# A nanobody against the helical face of a DUF3574 protein

Let's begin with a histidine. It is the only one in our binding site, a helical surface on a DUF3574 domain-containing protein from Bacteroidota, where it keeps company with hydrophobic side chains and a scattering of polar and charged ones.

Here is the target: MKKNIYRILPVLFCIALASCATYQRSDLFFGRDIPDGGQVSEQQWKAFSDSVISHFFPEGYTEWNADGRWKDTKTKVTITEPTKVATFFGKPSKQRDVALDSIAQLYIRRFRQQSVLRSDSKTNVQFISKTQ

And here is the starting nanobody: EVQLVESGGGLVQPGGSLTLSCAASGSTFSFDFMAWYRQAPGKKRELVAGIFLDGYTDYMDSVKGRFTISRDNAKNSVYLQMNSLRAEDTAVYYCAAIYLGGNLAAFYWGQGTLVTVSS

Predicted complex (target, then binder):
């Protein structure tokens, strides 16, 4: 049997708390502009995602395309930066925090970024499966 | 081609120390990230400590202050100094490395070395 936490929900005290244990949604925002010219290519992103991100999260993650936008305080021009976002669901843990940090730090070093934005929120997660 | 070979495992008493070593062969490049993982019987493999090419390190809370990761880029090697060993540190320890070059990325595992902490 996989996870039995929900199979004994009639046990009022302990299982209800474990069932309500909060899942965490984490988003990492990967800006694709590279200082002094160029961008992280789709091929470079695929390699990073397939090797680094998939290593730390073999259970899966979702990625999507976005644009980062902000106004440059000197030029007053709105800057648009192609951005990859990776979304991760899981229970909070030290292993998970180190995994997310490692992914971000590897991206920063490889592509000479200043930072990777991480956003966390509490959420409920369930997989809806075909009924037997 | 690229192979990671661990050494230094063995039997040690609680409170004792061991140094694990991992040497990479078949590589002419440095790795962007090297790490030690461990897997105890019946448990998932977990990251213990990692070290980046520039020397930045990260540790699991349970080993902070007891374990020290270091690397020698000239030898393409990574080390784990384990002090104040406890029974819960008993596991197979695996070396891992990540290379990020050009349009490629590669992840490598070693074969593992057993550490047993027992009286």
């Amino acid at each position: 049997m996989k996870k039995n936490i929900y199979r004994i929900l009639p046990v009022l005290f302990c299982i209800a708390l474990a069932s309500c244990a909060t899942y965490q949604r984490s988003d990492l925002f990967f800006g694709r502009d590279i200082p002094d010219g160029g961008q992280v290519s789709e091929q470079q992103w695929k390699a990073f995602s397939d090797s680094v991100i998939s290593h730390f999260f073999p259970e899966g993650y979702t990625e999507w395309n976005a644009d980062g936008r902000w106004k440059d305080t000197k030029t007053k021009v709105t800057i648009t930066e192609p951005t990859k976002v990776a979304t991760f669901f899981g229970k909070p843990s030290k292993q998970r925090d180190v995994a997310l940090d490692s992914i971000a730090q590897l991206y920063i070093r490889r592509f000479r970024q200043q930072s990777v934005l991480r956003s966390d929120s509490k959420t409920n997660v369930q997989f809806i499966s075909k009924t037997q | 081609e690229v192979q990671l070979v661990e050494s230094g495992g063995g039997l040690v008493q609680p409170g004792g120390s061991l140094t694990l070593s991992c040497a990479a062969s078949g590589s002419t490049f440095s790795f962007d990230f090297m790490a030690w993982y461990r897997q105890a019987p019946g448990k998932k493999r977990e990251l213990v400590a990692g070290i980046f090419l520039d020397g930045y390190t990260d540790y699991m809370d349970s080993v902070k202050g007891r374990f020290t990761i270091s690397r020698d880029n000239a030898k393409n090697s990574v080390y784990l100094q384990m002090n104040s060993l406890r029974a819960e540190d008993t596991a197979v320890y695996y070396c891992a490395a990540i290379y990020l070059g050009g349009n490629l990325a590669a992840f490598y595992w070693g074969q593992g070395t057993l550490v047993t902490v027992s009286s």

Every structure here is a model, and every effect on binding is predicted from those models rather than measured.

That histidine is the target's His55, and at the start the binder meets it with Tyr37, Phe107 and Trp109. Elsewhere, CDR2 lies along the target helix carrying Leu106 and Arg109, and framework residues reach the target's Lys94, Gln95 and Val98. Each trial makes one mutation in the best design so far, which I'll call the incumbent.

## CDR1 and the hydrophobic patch

Our first trial is F33Y. The binder's Phe33, in CDR1, rests against the target's Phe56 and Leu106. Predicted binding is stronger, and Tyr33 is carried forward. The new ring keeps both partners, while the binder's Tyr56 loses its contact with target Arg109. These contacts offer no clear reason for the gain.

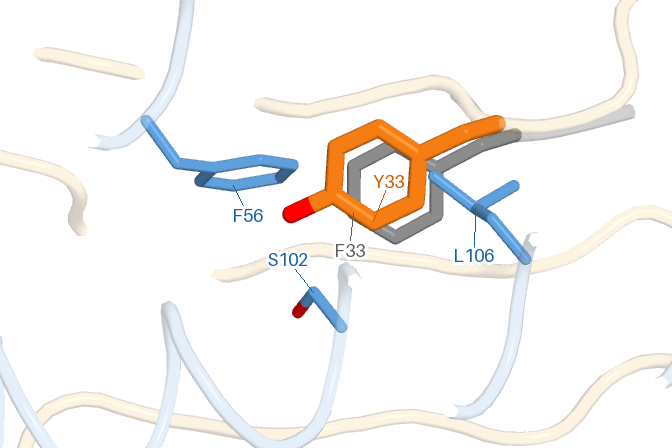
F33Y beside target Phe56, Ser102 and Leu106, with the old side chain in gray, the new one in orange and target residues in blue. The close-ups each come from a single predicted structure, whose polar contacts are dashed; the text goes by what most predictions agree on, which may be fewer bonds.

## Along CDR2

Next comes Y59F, where the binder's Tyr59 only grazes the target's Lys94 and Val98. The variant scores below the incumbent, so Tyr59 stays. Phe59 brushes Val98 alone, and other contacts shuffle: binder Phe52 leaves target Ser102 and binder Met60 leaves Gln95, although contacts form with the target's Arg109 and Arg110. The effect may be indirect, perhaps because a polar tip suits this position.

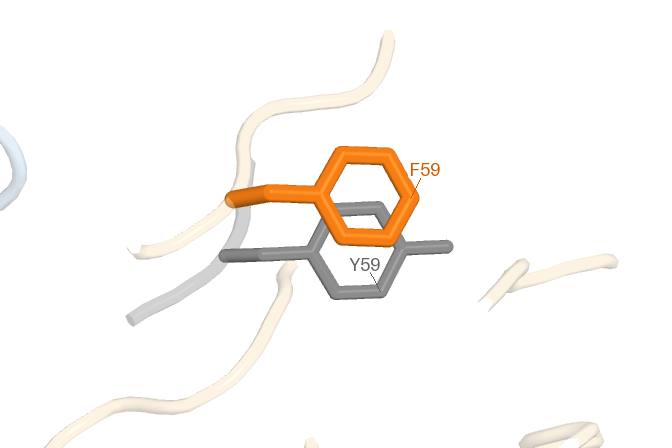
Y59F, with no target residue near enough to be drawn.

Now consider F52D. The binder's Phe52 lies against the target's Ser102, Gln105, Leu106 and Arg109. This variant is predicted to bind far more weakly, and we keep the incumbent. The model yields no reliable pose, so I can't describe new contacts. Presumably a short, charged side chain cannot replace a broad ring on that helix.

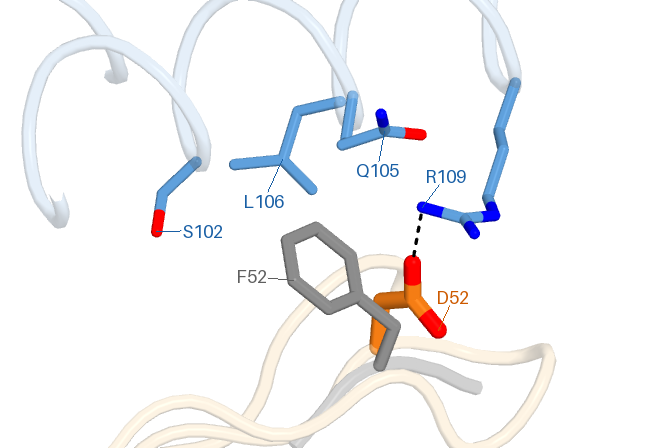
F52D, with target Ser102, Gln105, Leu106 and Arg109.

F52V offers the same stretch of helix a small, branched hydrophobic residue in place of the ring. Predicted binding is greatly reduced, and Phe52 remains. Once again the binder cannot be placed with confidence. The inference is that hydrophobicity alone is insufficient, and that size and shape count too.

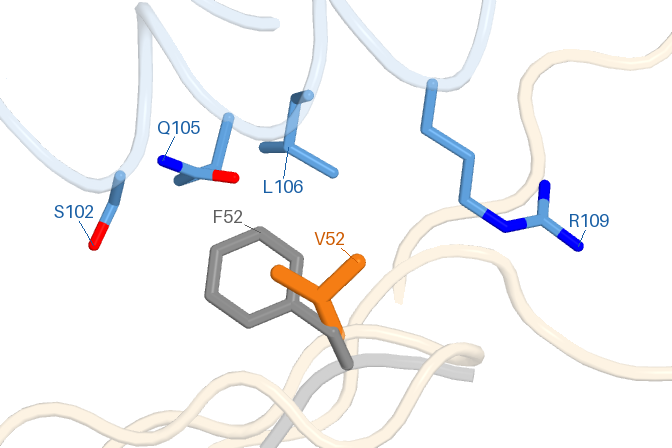
F52V, shown against target Ser102, Gln105, Leu106 and Arg109.

## CDR3 at the histidine

Let's move to CDR3 for F107D. The binder's Phe107 leans on the target's His55. The mutation is computed to be highly favorable, and Asp107 joins the incumbent. It still touches His55 and now also forms a hydrogen bond with it, while the binder's Ile98 settles against target Val52 and His55.

A histidine ring is polar as well as aromatic, and it can donate a hydrogen bond to a carboxylate. That bond, together with the new packing nearby, probably accounts for the gain. Notice that the same substitution, phenylalanine to aspartate, has opposite outcomes at binder positions 52 and 107.

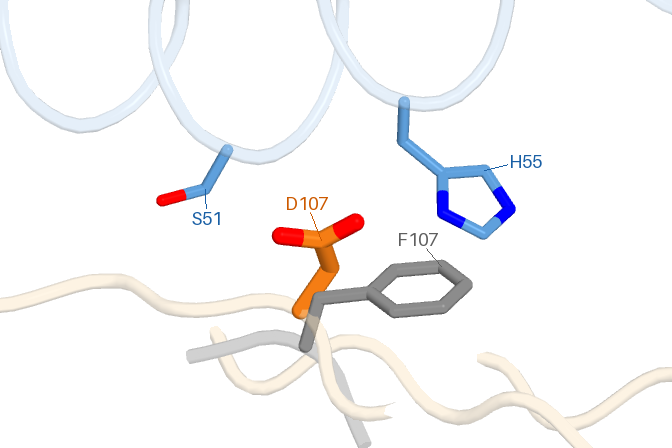
F107D, with target Ser51 and His55.

## CDR2 and its charged neighbors

F52E puts a glutamate where the binder's ring meets target Ser102, Gln105, Leu106 and Arg109. Predicted binding is weaker, so the incumbent stands. The nanobody adopts a different pose, in which Glu52 touches the target's Leu106 and forms a salt bridge with Arg110. That charge pair apparently doesn't make up for the ring's packing, although the shifted pose complicates the comparison.

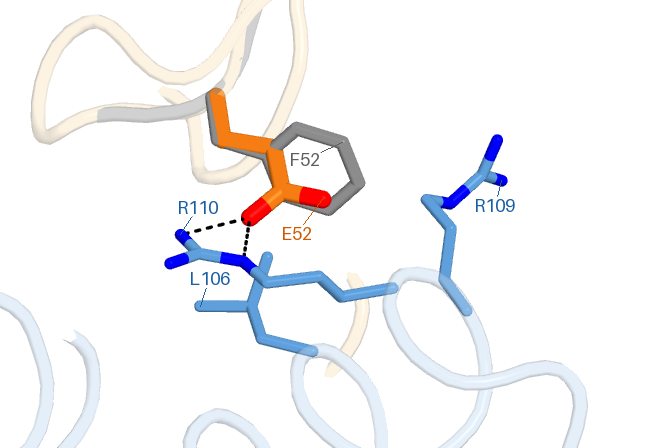
F52E, with the old binder laid onto the new pose, near target Leu106, Arg109 and Arg110.

With Y59E, we replace a binder tyrosine that now just brushes target Lys94. Predicted binding is essentially unchanged, and the mutation is not kept. Glu59 also only skims the lysine, forming no salt bridge, while the binder's Asp58 is no longer close to target Asp101. Tolerating glutamate but not phenylalanine would fit a preference for polarity here.

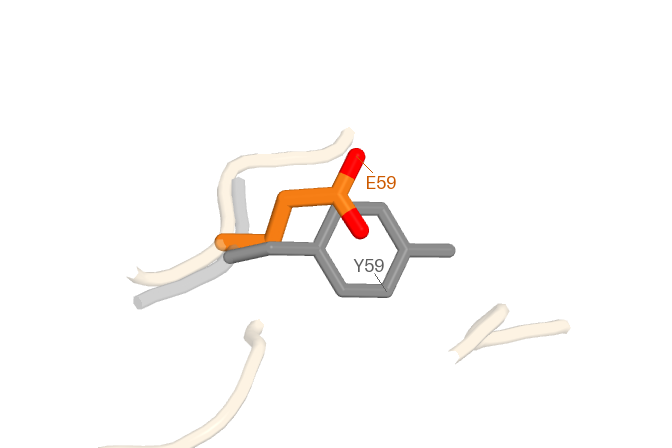
Y59E, with no target residue within drawing distance.

Next door is D58V. The binder's Asp58 touches target Val98 and sits near another negative charge, target Asp101. This design scores above the incumbent and replaces it. Val58 keeps the Val98 contact, and the binder's Tyr56 gains a hydrogen bond to Asp101. Relief of repulsion may help, but the two aspartates also parted in the previous trial without benefit. The nonpolar match and the new bond therefore probably contribute.

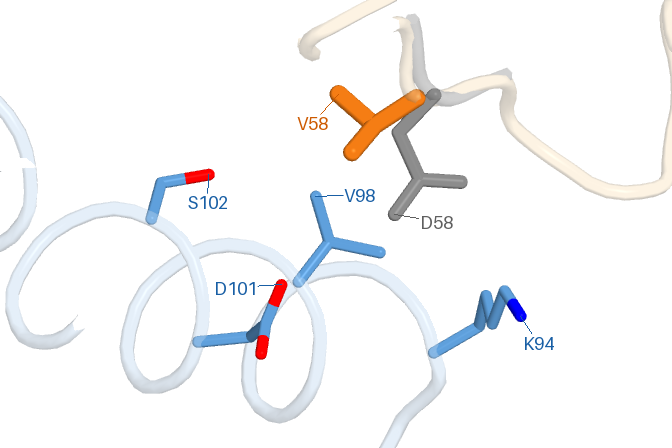
D58V among target Lys94, Val98, Asp101 and Ser102.

F52R brings a long, positive side chain to the spot where binder Phe52 covers target Ser102, Gln105, Leu106 and Arg109. It scores far below the incumbent and is dropped. Arg52 holds on to Gln105 alone. The binder also loses the Tyr56 hydrogen bond, along with the packing of Asp54 against target Arg109 and of Met60 against target Val98. The target's nearby arginines may repel the newcomer, but what all these replacements share is loss of the aromatic ring.

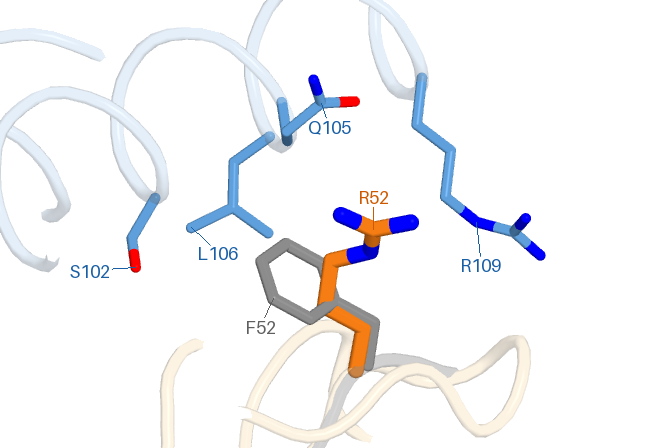
F52R, facing target Ser102, Gln105, Leu106 and Arg109.

## Back to CDR1

Y33F removes the hydroxyl from the binder's Tyr33, which sits against target Phe56 and Leu106. There is no real change in predicted binding, so Tyr33 stays. Phe33 has the same partners, and the binder's Asn103 picks up a hydrogen bond to target Gln43. The earlier advantage of tyrosine may depend on the rest of the design.

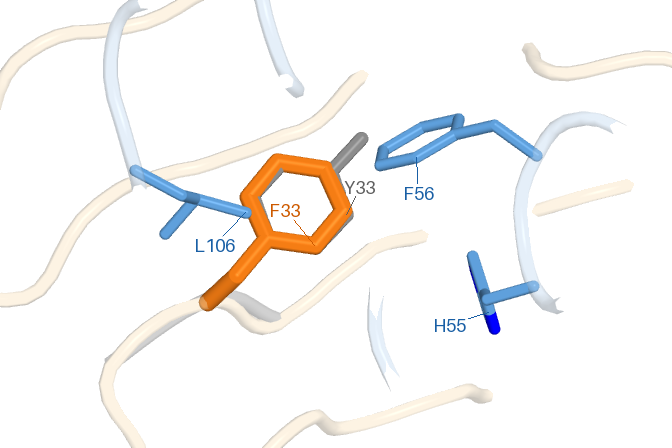
Y33F, with target His55, Phe56 and Leu106.

## Across CDR3

Take N103Y, at a binder asparagine that rests on target Gln43. The variant scores about level with the incumbent and is set aside. Tyr103 reaches Gln44 as well as Gln43, but extra contact with these flexible, polar side chains seems to be worth little.

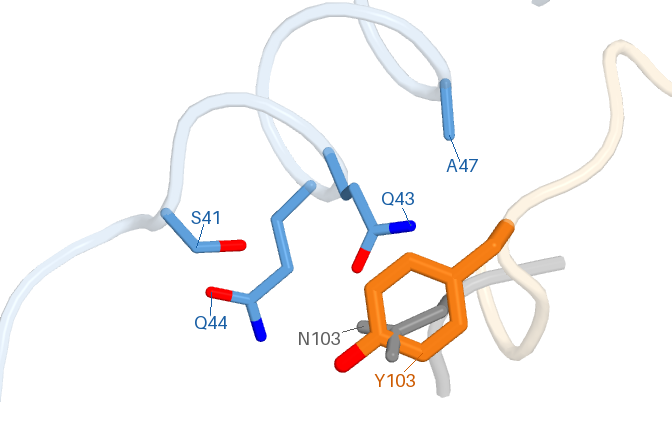
N103Y near target Ser41, Gln43, Gln44 and Ala47.

N103Q lengthens that same asparagine, the partner of target Gln43, by one carbon. Predicted binding is much the same, and Asn103 is retained. Gln103 makes no consistent contact with the target, which suggests that the Gln43 contact is dispensable.

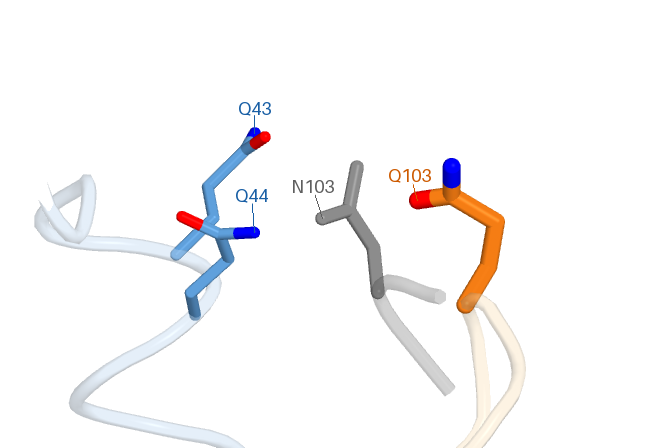
N103Q, with target Gln43 and Gln44.

Now I98F, where the binder's Ile98 nestles against target Val52 and His55. The mutation is computed to be strongly unfavorable, and we keep isoleucine. Phe98 retains both partners and adds the target's Phe56 and Leu106, so the contacts alone don't explain the loss. My reading is that the ring crowds a space that isoleucine already fills. Touching more residues need not mean fitting better.

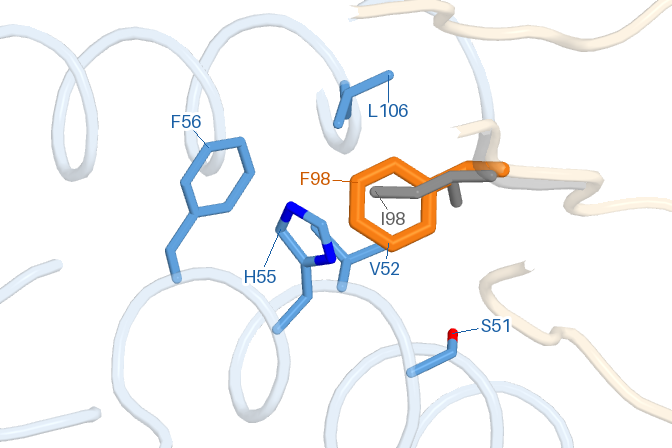
I98F amid target Ser51, Val52, His55, Phe56 and Leu106.

N103D places a negative charge where binder Asn103 meets target Gln43. It is computed to be roughly neutral, leaving the incumbent in place. Asp103 still touches Gln43, while the binder's Leu47 loses contact with target Val98. This position appears indifferent to the changes in size and charge we have seen.

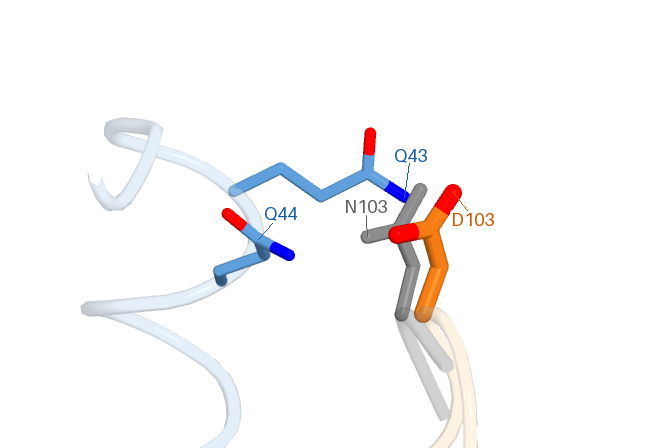
N103D beside target Gln43 and Gln44.

A106G takes the methyl group from the binder's Ala106, which has only glancing contact with target Ser51. Predicted binding holds about steady, and Ala106 stays. Gly106 remains at the fringe of Ser51. The binder's Leu47, Tyr56 and Asn103 lose their respective contacts with target Val98, Asp101 and Gln43, a caution against giving any one of those much weight.

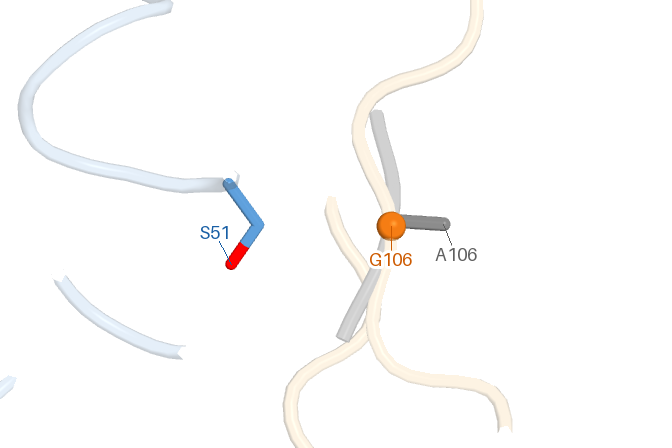
A106G, with target Ser51.

## The whole interface

The overall best design carries F33Y, D58V and F107D. It is predicted to bind far more tightly than the start, and its interface is modelled with confidence.

Here is its sequence: EVQLVESGGGLVQPGGSLTLSCAASGSTFSFDYMAWYRQAPGKKRELVAGIFLDGYTVYMDSVKGRFTISRDNAKNSVYLQMNSLRAEDTAVYYCAAIYLGGNLAADYWGQGTLVTVSS

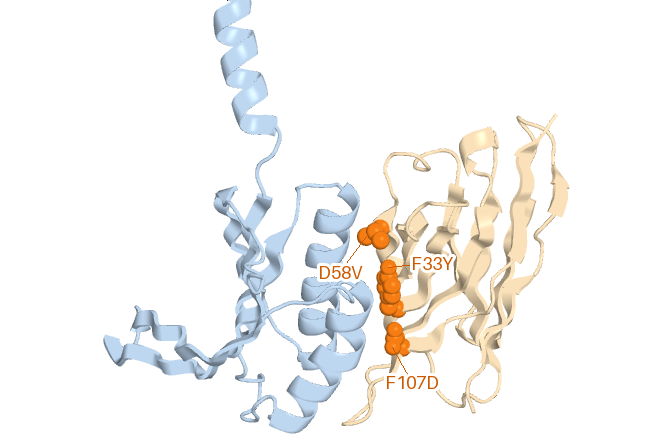
The final complex, with the target in pale blue, the binder in pale orange and the side chains that differ from the start as orange spheres.

So what does this target want? At its His55, the predictions favor polar partners: the binder's Asp107 and Tyr37 supply hydrogen bonds, with Trp109 and a moderately sized Ile98 packed alongside. Around the target's Leu106, they favor an aromatic Phe52, and either tyrosine or phenylalanine at binder position 33. Opposite target Val98 and Asp101, they prefer a small nonpolar residue at position 58 to an acidic one.

The modelled interface also includes the binder's Leu100 against target Phe48 and Val52, and salt bridges from binder Asp54 and Asp61 to target Arg109 and Lys94, though no trial tests those binder residues. Binder positions 103 and 106 tolerate the changes tried. What the predictions disfavor is giving up the ring at binder position 52, adding a ring at 98, or trading tyrosine for phenylalanine at 59.